User: The target is the regulator of nucleoside diphosphate kinase from Algoriphagus.

Target sequence: MKLQLKESDYLIIRSLITNSKTQIPLNEKLKLEEEIQKSRIIKDRNFPPDVVCLGCRVEILDLNSMIKNTLIIVLPEEARIKEQKVSLFAPLAIALLGEKEGQIIQWKVQRGTLRLKIIKVEQAVD

Starting antibody Fv, numbered sequentially along each chain: VH: DVQLQESGPSLVKPSQTLSLTCSVTGDSITDNSWSWIRKFPGNRLEYMGYVSYDGNTNYNPSLKSRISITRDTSKNQYYLDLNSVTTEDTATYYCANKSLRYWGQGTLVTVSA VL: DIVLTQSPATLSVTPGNSVSLSCRASQSIDLRLHWYQQKSHESPRLLIKYGLRRMSGIPSRFSGSGSGTDFTLSINSVETEDFGMYFCQQSNSDPYTFGGGTKLEIK

This is the structural model for those sequences.
Amino acid sequence: MKLQLKESDYLIIRSLITNSKTQIPLNEKLKLEEEIQKSRIIKDRNFPPDVVCLGCRVEILDLNSMIKNTLIIVLPEEARIKEQKVSLFAPLAIALLGEKEGQIIQWKVQRGTLRLKIIKVEQAVD
Amino acid sequence: DVQLQESGPSLVKPSQTLSLTCSVTGDSITDNSWSWIRKFPGNRLEYMGYVSYDGNTNYNPSLKSRISITRDTSKNQYYLDLNSVTTEDTATYYCANKSLRYWGQGTLVTVSA
Amino acid sequence: DIVLTQSPATLSVTPGNSVSLSCRASQSIDLRLHWYQQKSHESPRLLIKYGLRRMSGIPSRFSGSGSGTDFTLSINSVETEDFGMYFCQQSNSDPYTFGGGTKLEIK
């Protein structure tokens, strides 16, 4: 399935990852490069309301533990863990970007692979 | 919510040090990077510098060694010290976070004999 | 230092009409250009990050466009609360710099 990427997010991500001054771990940079290459770019006014994009509140259910978590995907400089604001460059945010409500993603962590279901997407809350 | 408030003298004599305090509420001083900006008469804005979340500083070269930005994590405050001021340092001084999302209300400092 | 040149210096408009404000950089700054509004006796208010991204709580009549050296802030159907100063600011290179501002005033 092709991920859907909001055009403004695409332009910002491309700008950030092509700038040598951007502090991003190499793995995350390569993953974002791959993601933007594969994604279908959608104009902002046509972007589906149930797809994860920058500024979204995302509620996820870990199907292994049955624990729910909520995060807001924000620009790197706006990250604030206390407010559940997670950088666009964080591995989990990258894994969620472009995914749709109801989808289950597999997210590889050091301990293995987590199965995360996207329960709710609420756009423009940052 | 993050709120910032400048405090300090409104009048400073030439050659003295201008010292301002920014009090931060709604955030821990160590959870962000914090800056000082000033607005001169005539609406020109200048980014003076910042102290990062890890305590490192970055200063506008135009201010050279005259500027010092420090913080006190126990008081949740950070400070501006600008040495050897002249009348050209008369401005409204703002504290803000580094990315300029959150701003204080500003405080006018006049440098005059 | 990167110089940001804003034009026009003053823009007079009747409420309900649309306007465009220009910011030109002395060298390419990619998308690292941000727009602020400052009304009399208030602090600057961040409107647009990275040339394109309208901040939460900013009315949809505000939009940003451009990249590289030429940037535009557009205000569709200007409202009376929109009058004031508008500044662009770059974060591409240290030190961060601001444009000279555009004053938006009632015609």

Reply: All the structures and binding effects discussed here are computed predictions, and nothing is measured.

User: What does VL L31Y do to the starting design?

Reply: It scores below the start, which remains the template. In CDR-L1, leucine rests against L11, I12 and S15 on a target helix, whereas tyrosine reaches only L11. Hydrogen bonds shift too, including the loss of one from VL R53 to the backbone of target L54. The larger, flat ring probably fits this helical surface less snugly.

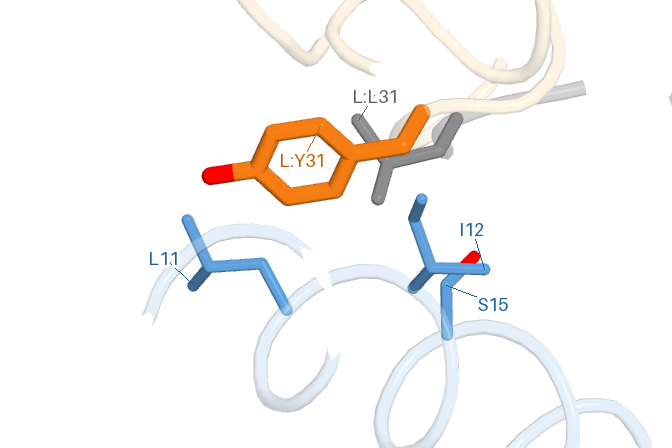
VL L31Y with target L11, I12 and S15, showing the old side chain in gray, the new in orange and the target's residues in blue. Throughout, dashed lines are the polar contacts of just the one model drawn; the description keeps to bonds found in a majority of the models.

User: How about VL Y50F?

Reply: This mutant ranks below the template and is dropped. The CDR-L2 tyrosine lies against target I12, L16, L75 and E77 and hydrogen-bonds to E77. Phenylalanine keeps the three hydrophobic partners but loses E77 entirely. Since only the hydroxyl is removed, its bond to the glutamate appears to matter.

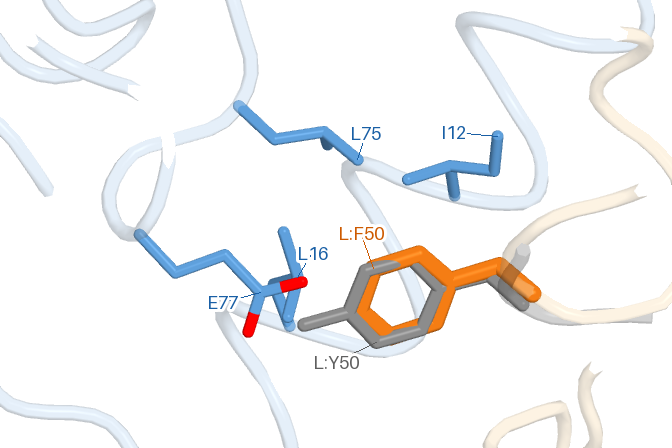
VL Y50F beside target I12, L16, L75 and E77.

User: And VL R32F?

Reply: It scores far above the template and takes its place. Arginine, in CDR-L1, touches target N19 and hydrogen-bonds to target T22. Phenylalanine gives up that bond but spreads across target S15, L16 and N19, likely covering a partly hydrophobic patch that arginine leaves open. Elsewhere, VL L52 picks up target S8 and I12, and VL D94 forms a salt bridge with target K21.

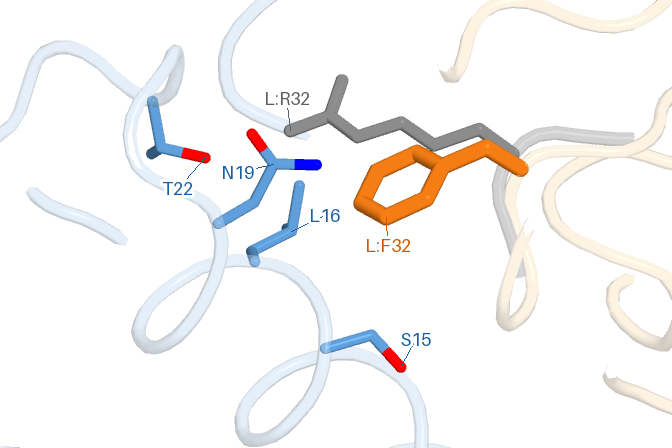
VL R32F with target S15, L16, N19 and T22.

User: With F32 in the template, what happens with VL R53I?

Reply: The mutant falls below the template. This CDR-L2 arginine makes salt bridges with target D9 and D126, hydrogen-bonds to the backbone of target L54, and leans on target I12, L54 and L75. Isoleucine retains only the packing on I12 and L54, and VL S56 loses its hydrogen bond to the target D126 backbone. A short, branched side chain may replace too little of what arginine supplies.

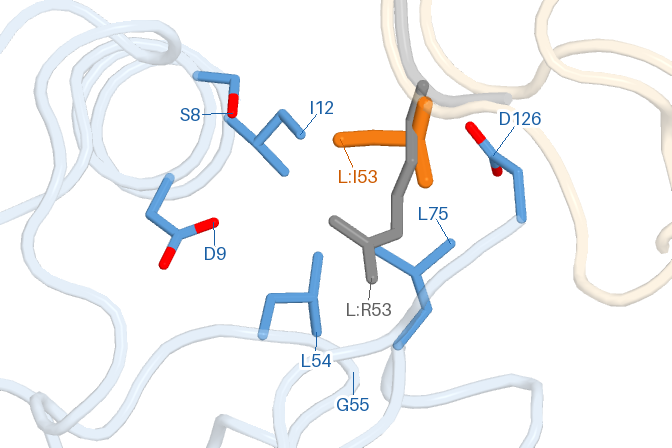
VL R53I among target S8, D9, I12, L54, G55, L75 and D126.

User: What about VH N56S?

Reply: It scores about level with the template and is not kept. Neither asparagine nor serine at this CDR-H2 position makes lasting contact with the target.

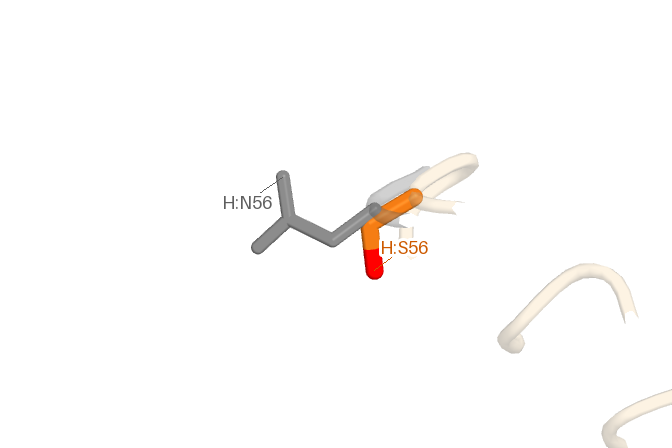
VH N56S, with no target residue near enough to draw.

User: How does VL Y50M fare?

Reply: It lands below the template. Methionine still touches target I12 and L16, but loses L75 and E77, including the hydrogen bond. Target E78 also trades its salt bridge with VH R101 for one with VL R53. A flexible hydrophobic chain seems unable to span the site as tyrosine does.

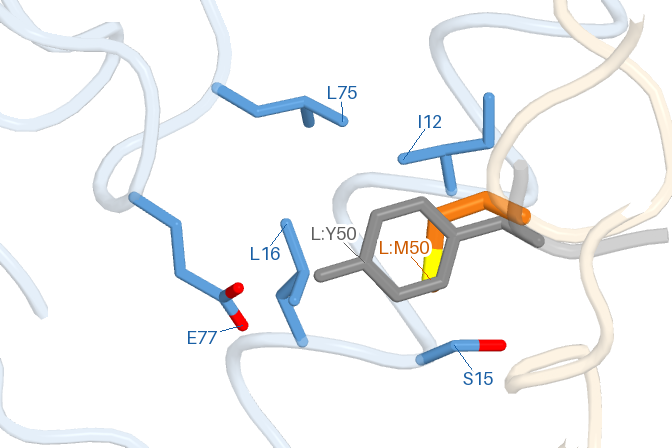
VL Y50M with target I12, S15, L16, L75 and E77.

User: What is the effect of VL D94W?

Reply: The score drops below the template's. The CDR-L3 aspartate pairs with target K21, while tryptophan only grazes that lysine. The indole apparently offers too little packing to make up for the lost charge pair.

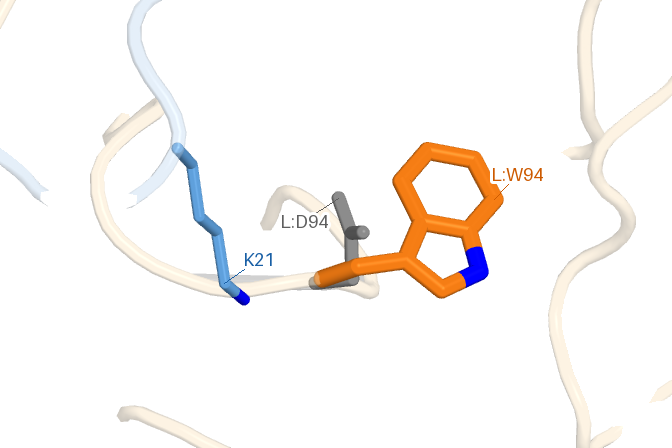
VL D94W next to target K21.

User: And VH G26D?

Reply: Its score is much the same, so glycine stays. This CDR-H1 position hydrogen-bonds to target R80 through its backbone, which either residue can do. The added carboxylate makes no salt bridge with that arginine.

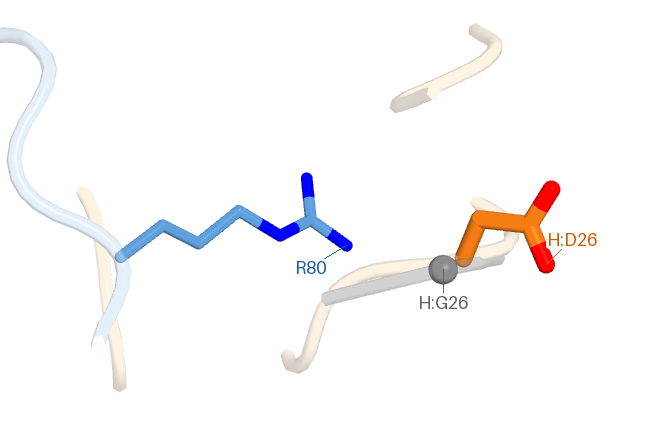
VH G26D next to target R80.

User: What does VL R53P do?

Reply: It scores far below the template. No reliable bound arrangement is predicted, so there are no new contacts to compare. Proline cannot reproduce arginine's reach or polar bonds, and its constrained backbone may also distort CDR-L2.

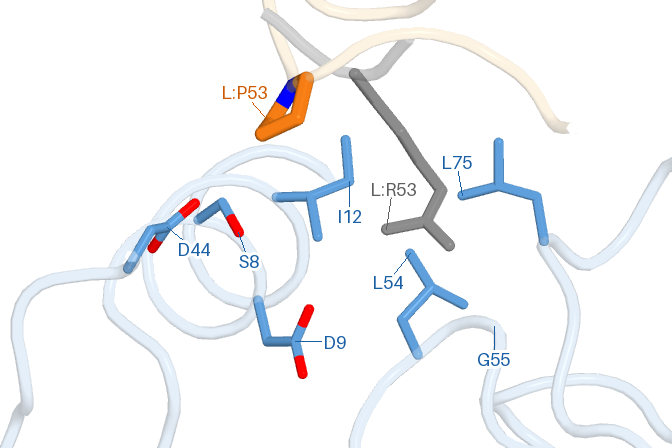
VL R53P with target S8, D9, I12, D44, L54, G55 and L75.

User: How about VL Y50T?

Reply: This mutant comes in far below the template, and its placement on the target is too uncertain to assign contacts. Threonine has a hydroxyl, but is probably too short to deliver it to target E77 or to cover target I12, L16 and L75 as the ring does.

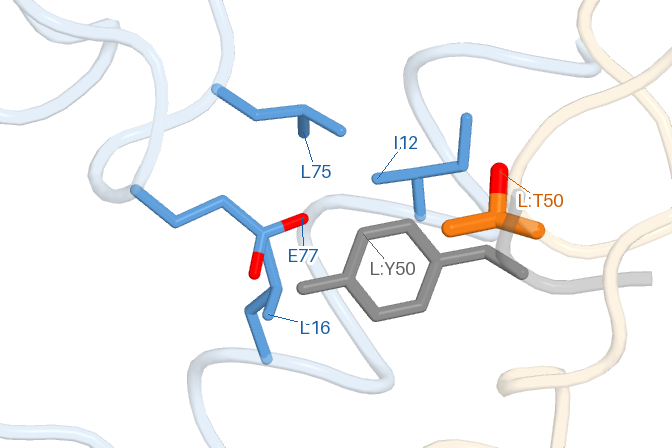
VL Y50T with target I12, L16, L75 and E77.

User: What happens with VL R53Q?

Reply: It roughly ties with the template, which keeps its arginine. Of the old contacts, glutamine retains only the packing on target L54, and the salt bridge between VL D94 and target K21 also goes. The contacts don't explain why it holds up better than isoleucine, but the result suggests that a positive charge is dispensable here.

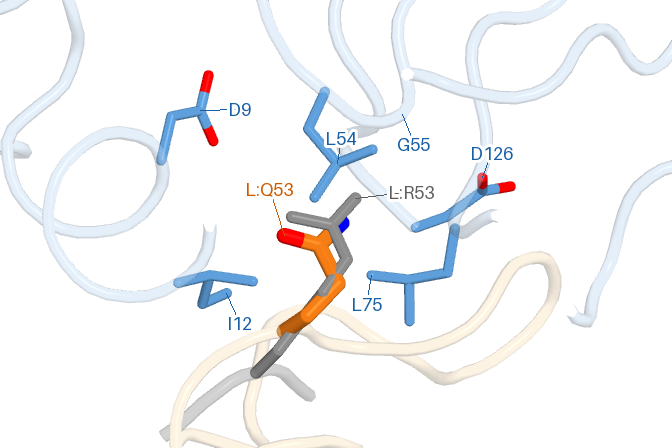
VL R53Q among target D9, I12, L54, G55, L75 and D126.

User: And VL R53Y?

Reply: It scores above the template and is carried forward alongside VL F32. Tyrosine lies against target L54 and L75, giving up arginine's salt bridges, its hydrogen bond and its contact with target I12. VL M55 gains contact with target E78, while the links from VH D27 to target R80 and from VL S56 to target D126 disappear. A broad ring may suit the two leucines, and neither isoleucine nor glutamine reaches L75, though the contacts only partly account for the gain.

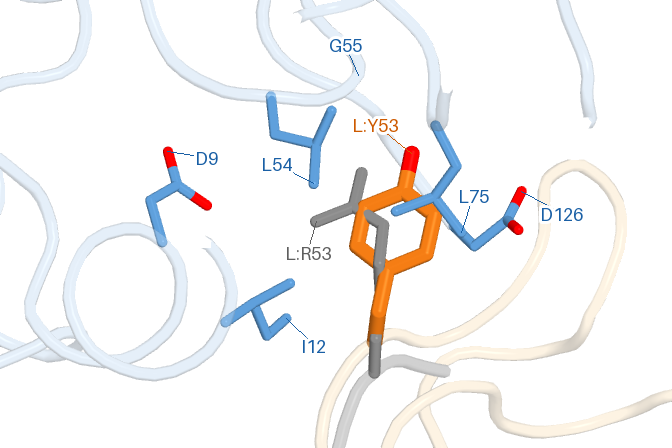
VL R53Y among target D9, I12, L54, G55, L75 and D126.

User: On that template, what does VL F32K do?

Reply: The mutant scores far below it. Lysine touches only target N19, abandoning S15 and L16, and added packing between VL K49 and target E77 does not compensate. Together with the original arginine, this suggests that the patch prefers a hydrophobic ring to a long, positively charged chain.

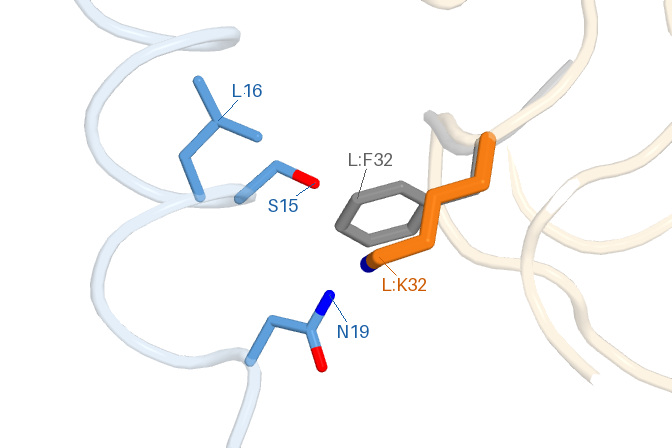
VL F32K with target S15, L16 and N19.

User: What about VL Y96W?

Reply: The score hardly moves, and tyrosine stays. Neither ring at this CDR-L3 position consistently touches the target. The salt bridge from VH D27 to target R80 returns, without evident benefit.

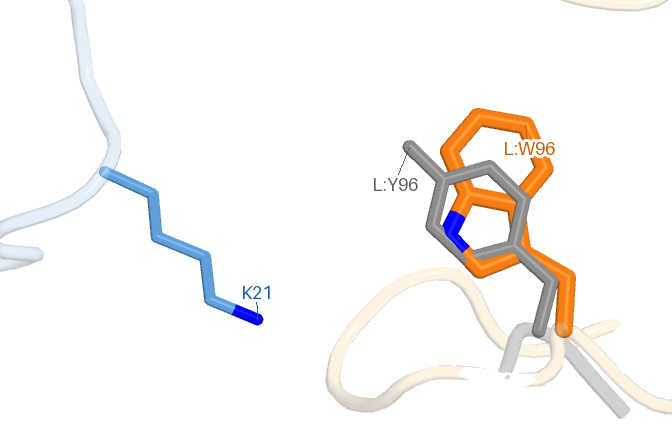
VL Y96W with target K21.

User: And VH D54S?

Reply: It scores on a par with the template and is not adopted. Neither residue at this CDR-H2 position engages the target steadily. Elsewhere, the VH G26 backbone gains a hydrogen bond to target K82 and VL K49 packs against target E77, to little effect.

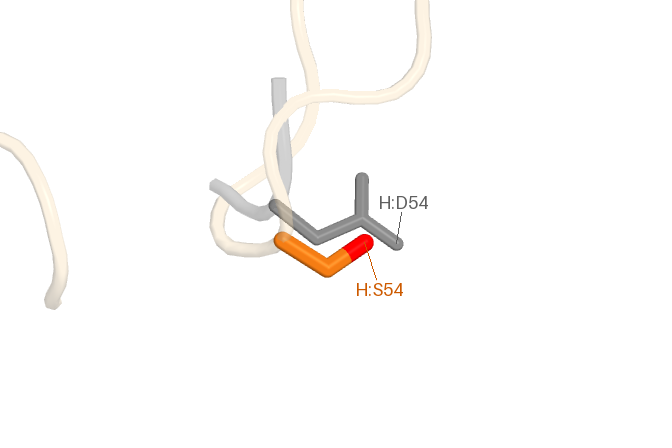
VH D54S, with no target residue close enough to show.

User: Which design is best overall?

Reply: The one carrying VL R32F+R53Y. It scores far above the start, and its interface is predicted with confidence.

Its sequence is: VH: DVQLQESGPSLVKPSQTLSLTCSVTGDSITDNSWSWIRKFPGNRLEYMGYVSYDGNTNYNPSLKSRISITRDTSKNQYYLDLNSVTTEDTATYYCANKSLRYWGQGTLVTVSA VL: DIVLTQSPATLSVTPGNSVSLSCRASQSIDLFLHWYQQKSHESPRLLIKYGLYRMSGIPSRFSGSGSGTDFTLSINSVETEDFGMYFCQQSNSDPYTFGGGTKLEIK

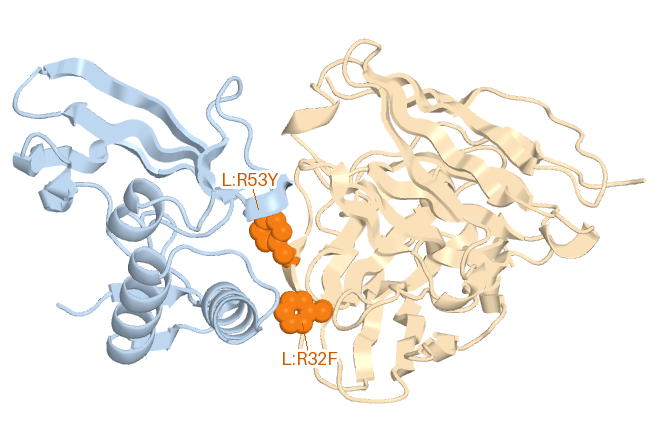
The whole final complex, with the target in pale blue, the binder in pale orange and the side chains that differ from the start as orange spheres.

User: So what does this target want from a binder?

Reply: The predictions favor hydrophobic and aromatic side chains from CDR-L1 and CDR-L2 covering target L11, I12, L16, L54 and L75. They favor leucine at VL 31, phenylalanine at VL 32 over target S15, L16 and N19, and tyrosine at VL 53 against target L54 and L75. VL 50 does best with tyrosine, whose ring packs while its hydroxyl bonds to target E77.

Around this core, VL K49 and VH R101 pair with target E77 and E78, though neither is tested by mutation. Aspartate is preferred to tryptophan at VL 94, near target K21, although their salt bridge is absent from the final model. The mutations at VH 26, 54 and 56 and VL 96 make little difference.

The predictions argue against tyrosine at VL 31, a positive charge at VL 32, losing either the ring or the hydroxyl at VL 50, and isoleucine or especially proline at VL 53.